Designing a minibinder against a Mur ligase C-terminal domain

Let's begin with the surface our binder covers: a patchwork of loops, strands and short stretches of helix, with charged side chains, exposed backbone and some hydrophobic spots. It belongs to a Mur ligase C-terminal domain-containing protein from Alphaproteobacteria.

Here is the target: MENYLKNLDKLQGVPGRLEHIGTHSTGAPIVIDYAHTPDALKNILMSLRPHVKGKLVCVFGAGGDRDREKRPFMGKIASGLADLTIVTDDNPRSESPSAIREEIMKGCPSAQNVGGRPEAIRLGLSKLSDGDLLVIAGKGHETGQEIGDATIPFNDAAFVSTQLNDVVGRAP

And here is our starting binder, 71 residues long: SEELREEILSIYDEMNDISMKFIARNQAVEKAGGPSPEAMKKERELAKEEQKLYAELVKALKKAKKELANQ

Co-folded model of the target and the binder:
Amino acid sequence: MENYLKNLDKLQGVPGRLEHIGTHSTGAPIVIDYAHTPDALKNILMSLRPHVKGKLVCVFGAGGDRDREKRPFMGKIASGLADLTIVTDDNPRSESPSAIREEIMKGCPSAQNVGGRPEAIRLGLSKLSDGDLLVIAGKGHETGQEIGDATIPFNDAAFVSTQLNDVVGRAP
Amino acid sequence: SEELREEILSIYDEMNDISMKFIARNQAVEKAGGPSPEAMKKERELAKEEQKLYAELVKALKKAKKELANQ
């Protein structure tokens, strides 16, 4: 039987490949993926689009000290296939994070430019309504962010979990 | 050291403030129907501030890594 749920289950059989990591209070699912190339980002967004009745929200960035030529193309693909595009930091390494985002923004000048991956994810969560979906691309299950030659603990799924718990933990 | 940890956390706090200013700029661009010369100038100013803070962060993390290696 080929249906949307079967196809999503097959993709989720690989950790960090369109993996459902949480559900917003509106019912909107949140997924992560390793996509960090133009073709990979296109593939995941095209795969998700038929399953999203509302807005497809995409949070992504590009790594520093890596292929710079892909950056505007990733922006163009994301803005063309997602309804809301948030450009943020991945592993900036030795490059300025704002310089990396500026290159991505050349492909998507109307996208949200948000330094700081926690703030970008928070913004993405704040935009969700029933029928929407948030995909956070680029890191998958990585547990760190490379800043200079240091690795600082950060995981997309763990951070999302803290934000969803915060929403649930807010009593009247 | 505790002093170095506090320095790193302070830099993260300042970078978070820059992130909030980027969000405010994005809202202004949406209201204007696209980027204006003023919005592009603001983005450049925020980028310069972030670049300085990021350079400080890299230095502080390098120093922290060196201190741990010497223990």
């Amino acid at each position: 039987m080929e249906n949307y749920l079967k196809n999503l289950d097959k993709l989720q059989g690989v950790p960090g490949r369109l993996e459902h990591i949480g559900t917003h209070s509106t019912g909107a699912p949140i997924v992560i993926d390793y996509a960090h190339t133009p073709d990979a980002l296109k593939n995941i967004l095209m795969s998700l689009r038929p399953h999203v009745k509302g807005k497809l929200v995409c949070v992504f960035g590009a790594g520093g000290d890596r292929d710079r030529e892909k950056r505007p193309f990733m922006g163009k693909i994301a803005s063309g296939l997602a309804d809301l595009t948030i450009v943020t930091d991945d592993n900036p390494r030795s490059e300025s994070p704002s310089a990396i985002r500026e290159e991505i923004m050349k492909g998507c000048p109307s996208a949200q430019n948000v330094g700081g991956r926690p703030e970008a994810i928070r913004l993405g969560l704040s935009k969700l309504s029933d029928g929407d979906l948030l995909v956070i691309a680029g890191k998958g299950h990585e547990t760190g962010q490379e800043i200079g030659d240091a690795t600082i603990p950060f995981n997309d799924a763990a951070f999302v979990s803290t934000q969803l718990n915060d929403v649930v933990g807010r009593a009247p | 050291s505790e002093e170095l940890r506090e320095e790193i956390l302070s830099i993260y706090d300042e970078m978070n403030d820059i992130s909030m200013k980027f969000i405010a700029r994005n809202q202004a661009v949406e209201k204007a129907g696209g980027p204006s010369p003023e919005a592009m100038k603001k983005e450049r100013e925020l980028a310069k501030e972030e670049q300085k803070l990021y350079a400080e962060l890299v230095k502080a993390l390098k120093k922290a890594k060196k201190e741990l290696a010497n223990q």

The binder meets the target with two helices. Each variant is built on the best design so far, the incumbent, and compared with it. Every structure and outcome here is computed, with no experimental confirmation.

1. Basically, Q51N leaves predicted binding where it is. On the binder's second helix, Q51 rests against target S96, while the shorter asparagine hydrogen-bonds to target S96 and S98. Such bonds may gain little over bonds to water. We keep the starting design.

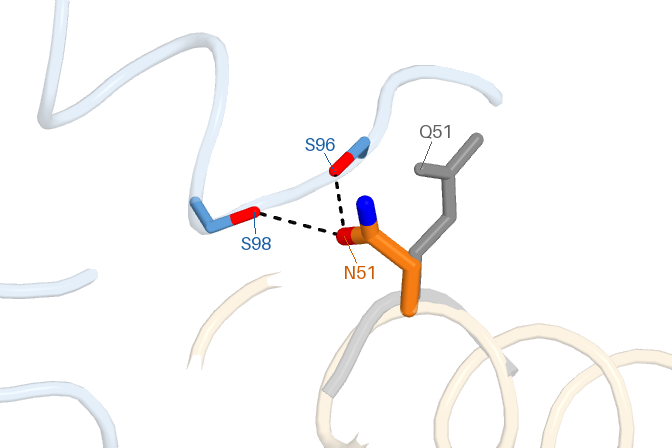
Q51N beside target S96 and S98, with the old side chain gray, the new one orange and target residues blue. In every panel, a dashed line is a polar contact in that particular model; only those that persist from model to model count as bonds in the text.

2. The Q51S variant shows essentially unchanged binding in the prediction. Serine also hydrogen-bonds to target S96 and S98, so this position seems tolerant of different polar side chains. Q51 stays.

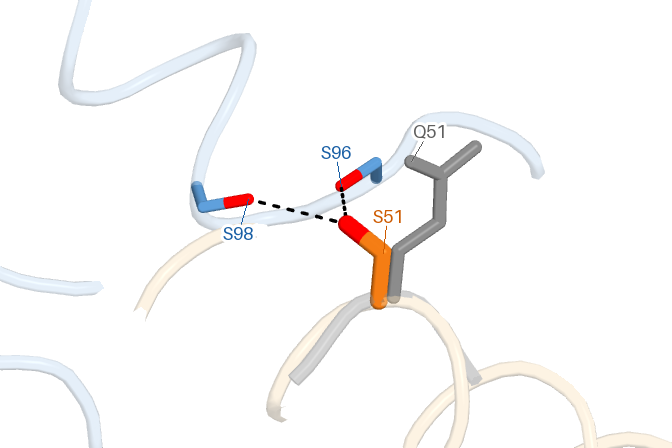
Q51S with target S96 and S98.

3. Once Y12Q+F22Y is made, the modelled interaction is strengthened. Both changes lie on the first helix. Position 12 only grazes the target, before and after. At 22, the ring still leans on target N113, and the added hydroxyl allows a hydrogen bond to target R101. That bond may help, but we cannot divide the credit. The pair becomes our incumbent.

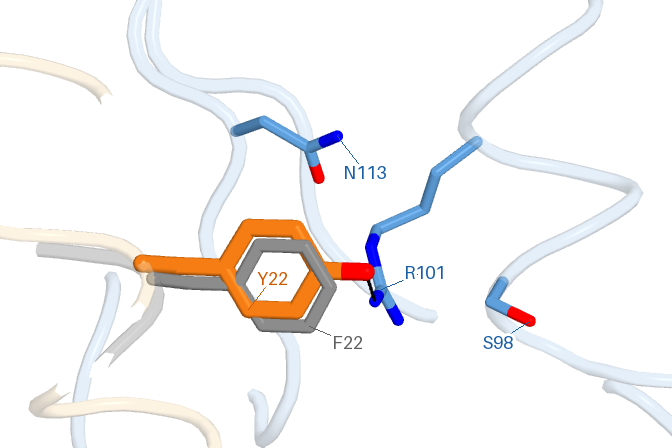
F22Y among target S98, R101 and N113.

4. R25E+E30K pushes predicted binding downward. On the incumbent's first helix, R25 brushes target N113 and E30 hydrogen-bonds to target Q112. With both charges reversed, the binder cannot be placed reliably, and this variant alone cannot tell us which reversal matters. We keep neither.

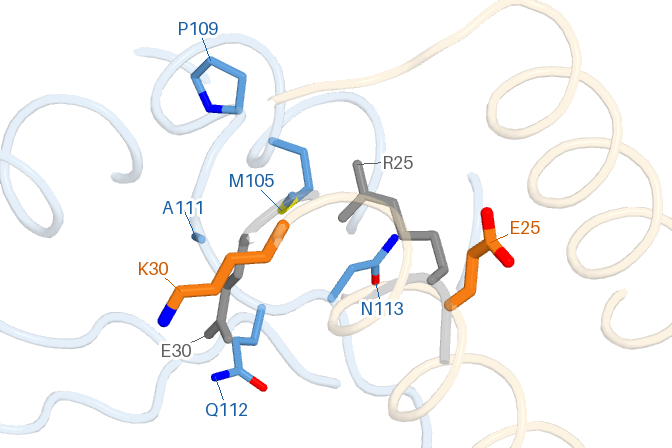
R25E+E30K near target M105, Q112 and N113.

5. The S19Q+E50R variant shows far poorer predicted binding. The binder's small S19 hydrogen-bonds to the backbone of target G115 and touches target E119, while its E50 forms a salt bridge with target R101. The variant has no dependable pose. Glutamine may crowd the backbone, and arginine may repel R101, but the effects are entangled.

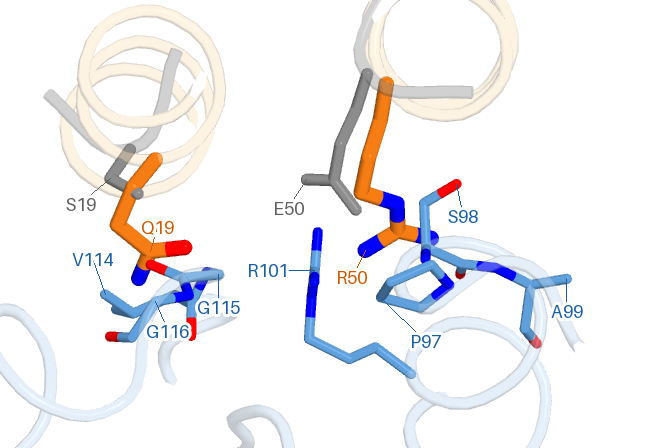
S19Q+E50R laid onto the incumbent's pose, with target S98, R101 and G115.

6. With Y54W in place, the computed interaction is undermined. On the second helix, Y54 nestles against target P92, P97 and I147 and hydrogen-bonds to the backbone of target R93 and G148. Tryptophan retains only P97 and I147. Elsewhere, binder S19 loses its contacts and Y22 its hydrogen bond, while R25 reaches the backbone of target P109 and A111. The larger ring seems to shift the whole binder.

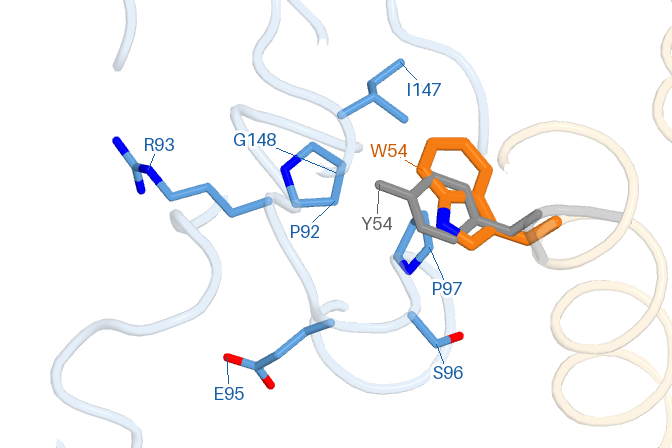
Y54W with target P92, R93, P97, I147 and G148.

7. Basically, S19L sends predicted binding down. Leucine has no hydroxyl to offer the backbone of target G115, and no trustworthy pose emerges. Because this change comes alone, we can infer that this first-helix site suits serine, for its size, its hydrogen bond or both.

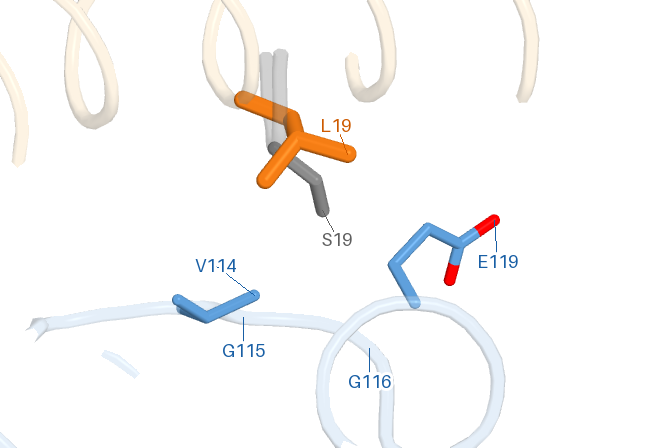
S19L beside target V114, G115, G116 and E119.

8. The Y54K variant shows much poorer modelled binding. Its placement is uncertain, so we reason from what is removed. A flexible, charged lysine probably cannot replace a flat ring against the target's prolines and I147, or reproduce tyrosine's bonds to the backbone.

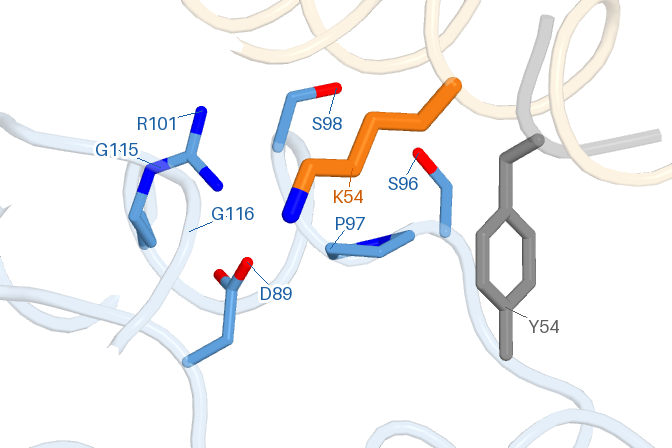
Y54K laid onto the incumbent's pose, near target D89, P97 and R101.

9. Once E43I is made, the predicted interaction is severely weakened. In the starting design, E43 on the second helix hydrogen-bonds to target N113. Isoleucine cannot do that, and the variant finds no convincing pose. That bond is not a steady feature of later incumbents, though, so it may not explain so large a drop.

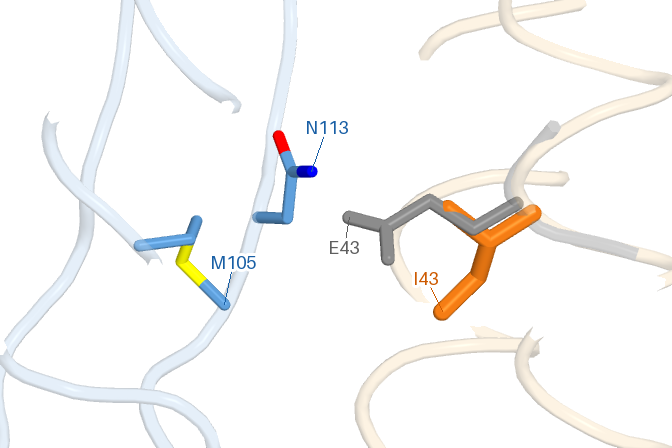
E43I overlaid on the incumbent's pose, with target M105 and N113.

10. N26Q+L57I drives computed binding sharply downward. Binder N26 hydrogen-bonds to target Q112 and the backbone of N113, while binder L57 lies against target I147. Both changes look conservative, yet no reliable pose remains. A longer amide could overshoot its partners, or a relocated branch could spoil the packing; we cannot say which.

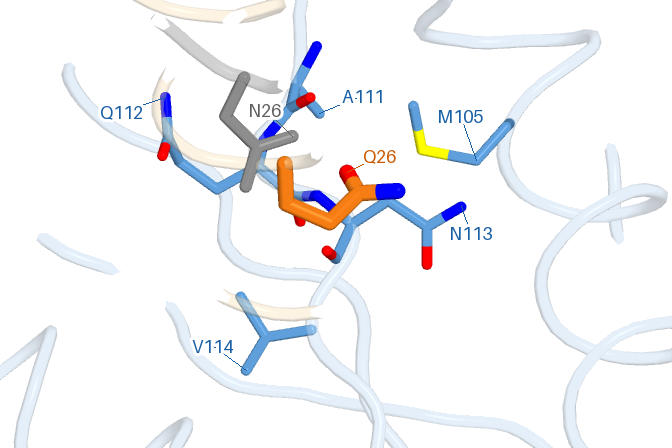
N26Q laid onto the incumbent's pose, beside target Q112, N113 and V114.

11. The E30K variant shows about the same predicted binding. Lysine gives up the hydrogen bond to target Q112 and finds no lasting partner, and binder E50 loses touch with target S98. Those contacts appear dispensable. This also points to R25E, alone or in combination, as the trouble in variant 4. The incumbent stands.

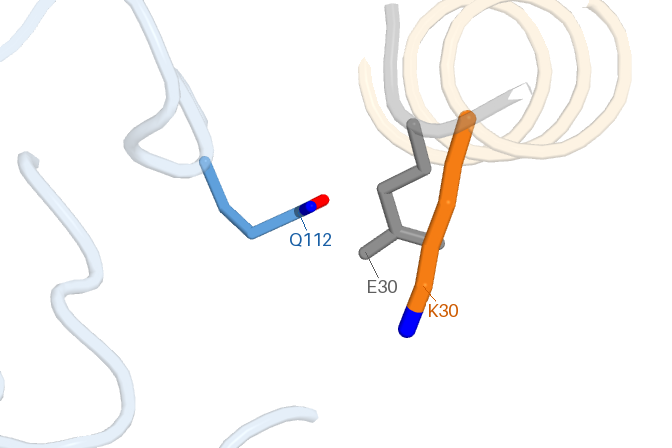
E30K next to target Q112.

12. Once V29Y is made, the modelled interaction weakens. Neither residue at this first-helix position holds a steady contact with the target. Binder E50 again lets go of target S98, but that happens without penalty in variant 11, so the contacts leave this result unexplained.

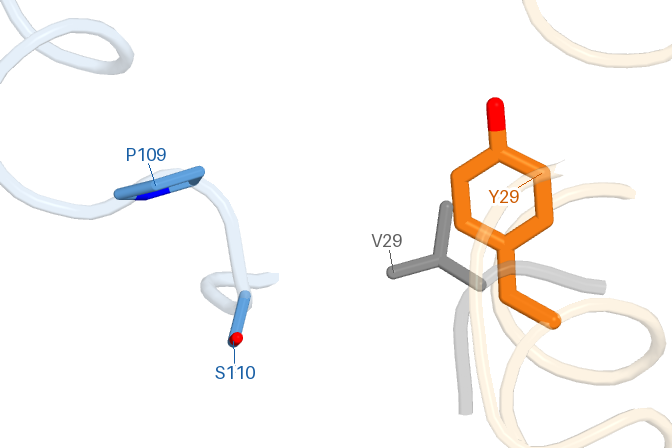
V29Y with target P109 and S110.

13. Basically, E50W pushes predicted binding far down. On the second helix, E50 pairs with target R101 and hydrogen-bonds to the backbone of target S98, despite the like charge of target D89 nearby. Tryptophan yields no credible pose. Losing the salt bridge and adding bulk probably outweigh any relief from repulsion.

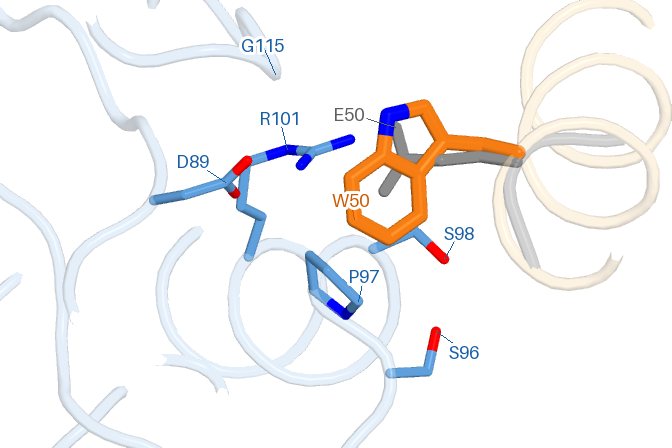
E50W overlaid on the incumbent's pose, among target D89, S98 and R101.

14. The M20H+K65N variant shows far poorer computed binding. M20 on the first helix rests on target E119, and K65 on the second hydrogen-bonds to the backbone of target D149. Histidine is less pliable than methionine, and asparagine is shorter than lysine. Either could matter, but with paired changes and an uncertain pose, we cannot assign blame.

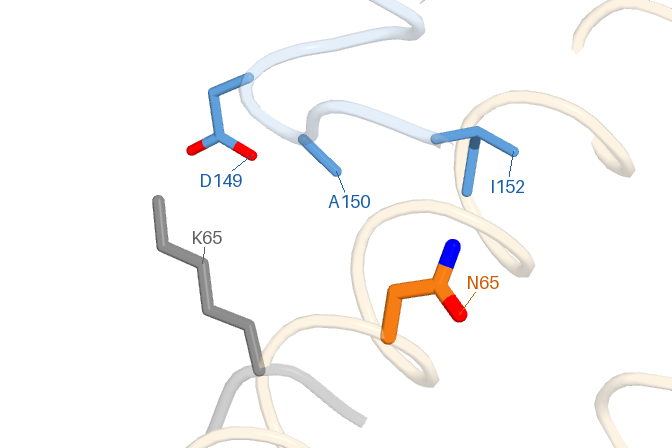
K65N laid onto the incumbent's pose, with target D149, A150 and I152.

15. With L61A made, the predicted interaction is strengthened. On the second helix, leucine touches target I147, A150 and I152, whereas alanine reaches only I152. But consider its binder neighbours: L57 now meets target I152, V58 meets I147, and K65 meets A150, although E50 loses some packing against target S98. Trimming the side chain plausibly lets the helix settle closer. We carry L61A forward.

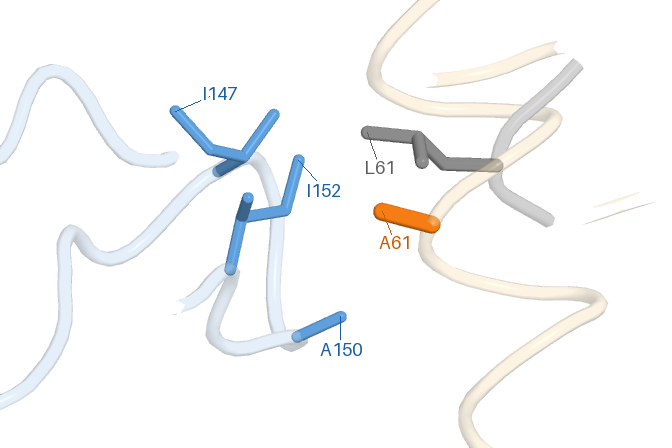
L61A against target I147, A150 and I152.

16. Y54F moves predicted binding downward. Phenylalanine preserves the ring's contacts with target P92, P97 and I147, but loses the hydrogen bonds to the backbone of target R93 and G148. Only the hydroxyl is removed, making this our cleanest evidence that it contributes. Tyrosine stays.

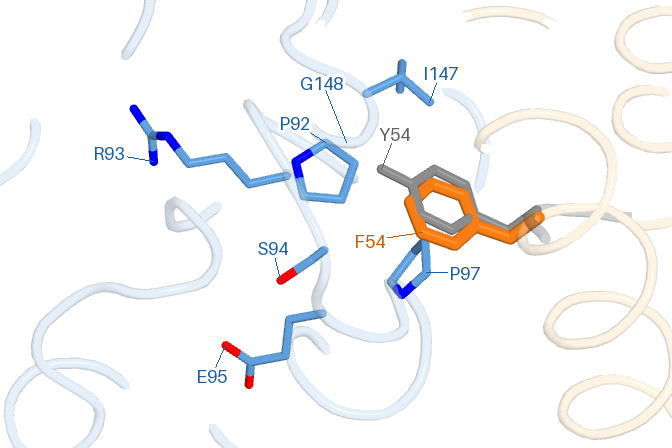
Y54F with target P92, R93, P97, I147 and G148.

17. The Y22Q variant shows far better predicted binding. Tyrosine's contacts with target R101 and N113 give way to a hydrogen bond from glutamine to the backbone of target G115, which binder S19 also engages. A slim, flexible amide may fit this exposed backbone better than either aromatic ring does. We keep the change.

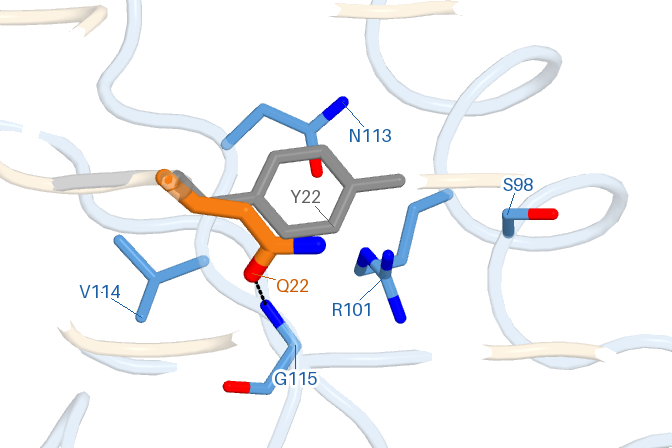
Y22Q among target R101, N113, V114 and G115.

Our best design overall is therefore Y12Q+F22Q+L61A relative to the start, and it is predicted to bind far better, with a confidently modelled interface.

Here is its sequence: SEELREEILSIQDEMNDISMKQIARNQAVEKAGGPSPEAMKKERELAKEEQKLYAELVKAAKKAKKELANQ

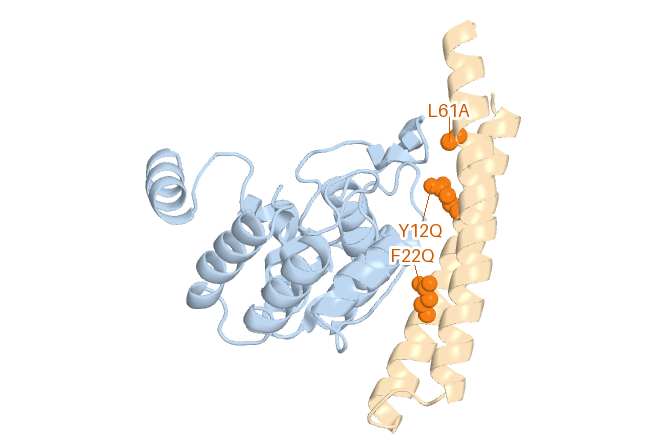
The final complex, with the target pale blue, the binder pale orange and side chains that differ from the start as orange spheres.

So what does this target want? On the binder's first helix, the predictions favor neutral polar side chains that reach the target's backbone: serine at 19 and glutamine at 22 for G115, and probably asparagine at 26 for N113. On the second, they favor glutamate at 50 opposite target R101, and tyrosine at 54, with both ring and hydroxyl. They also favor a small alanine at 61, with binder L57 and V58 covering the hydrophobic patch at target I147 and I152.

Binder positions 30 and 51 tolerate the polar alternatives tried. The predictions argue against leucine at 19, tyrosine at 29, isoleucine at 43, tryptophan at 50 and every tested replacement for Y54. They suggest caution at binder M20, R25, N26, L57 and K65 too, though that evidence comes only from paired changes. Above all, they favor well-placed hydrogen bonds to the target's backbone and a close fit over added bulk.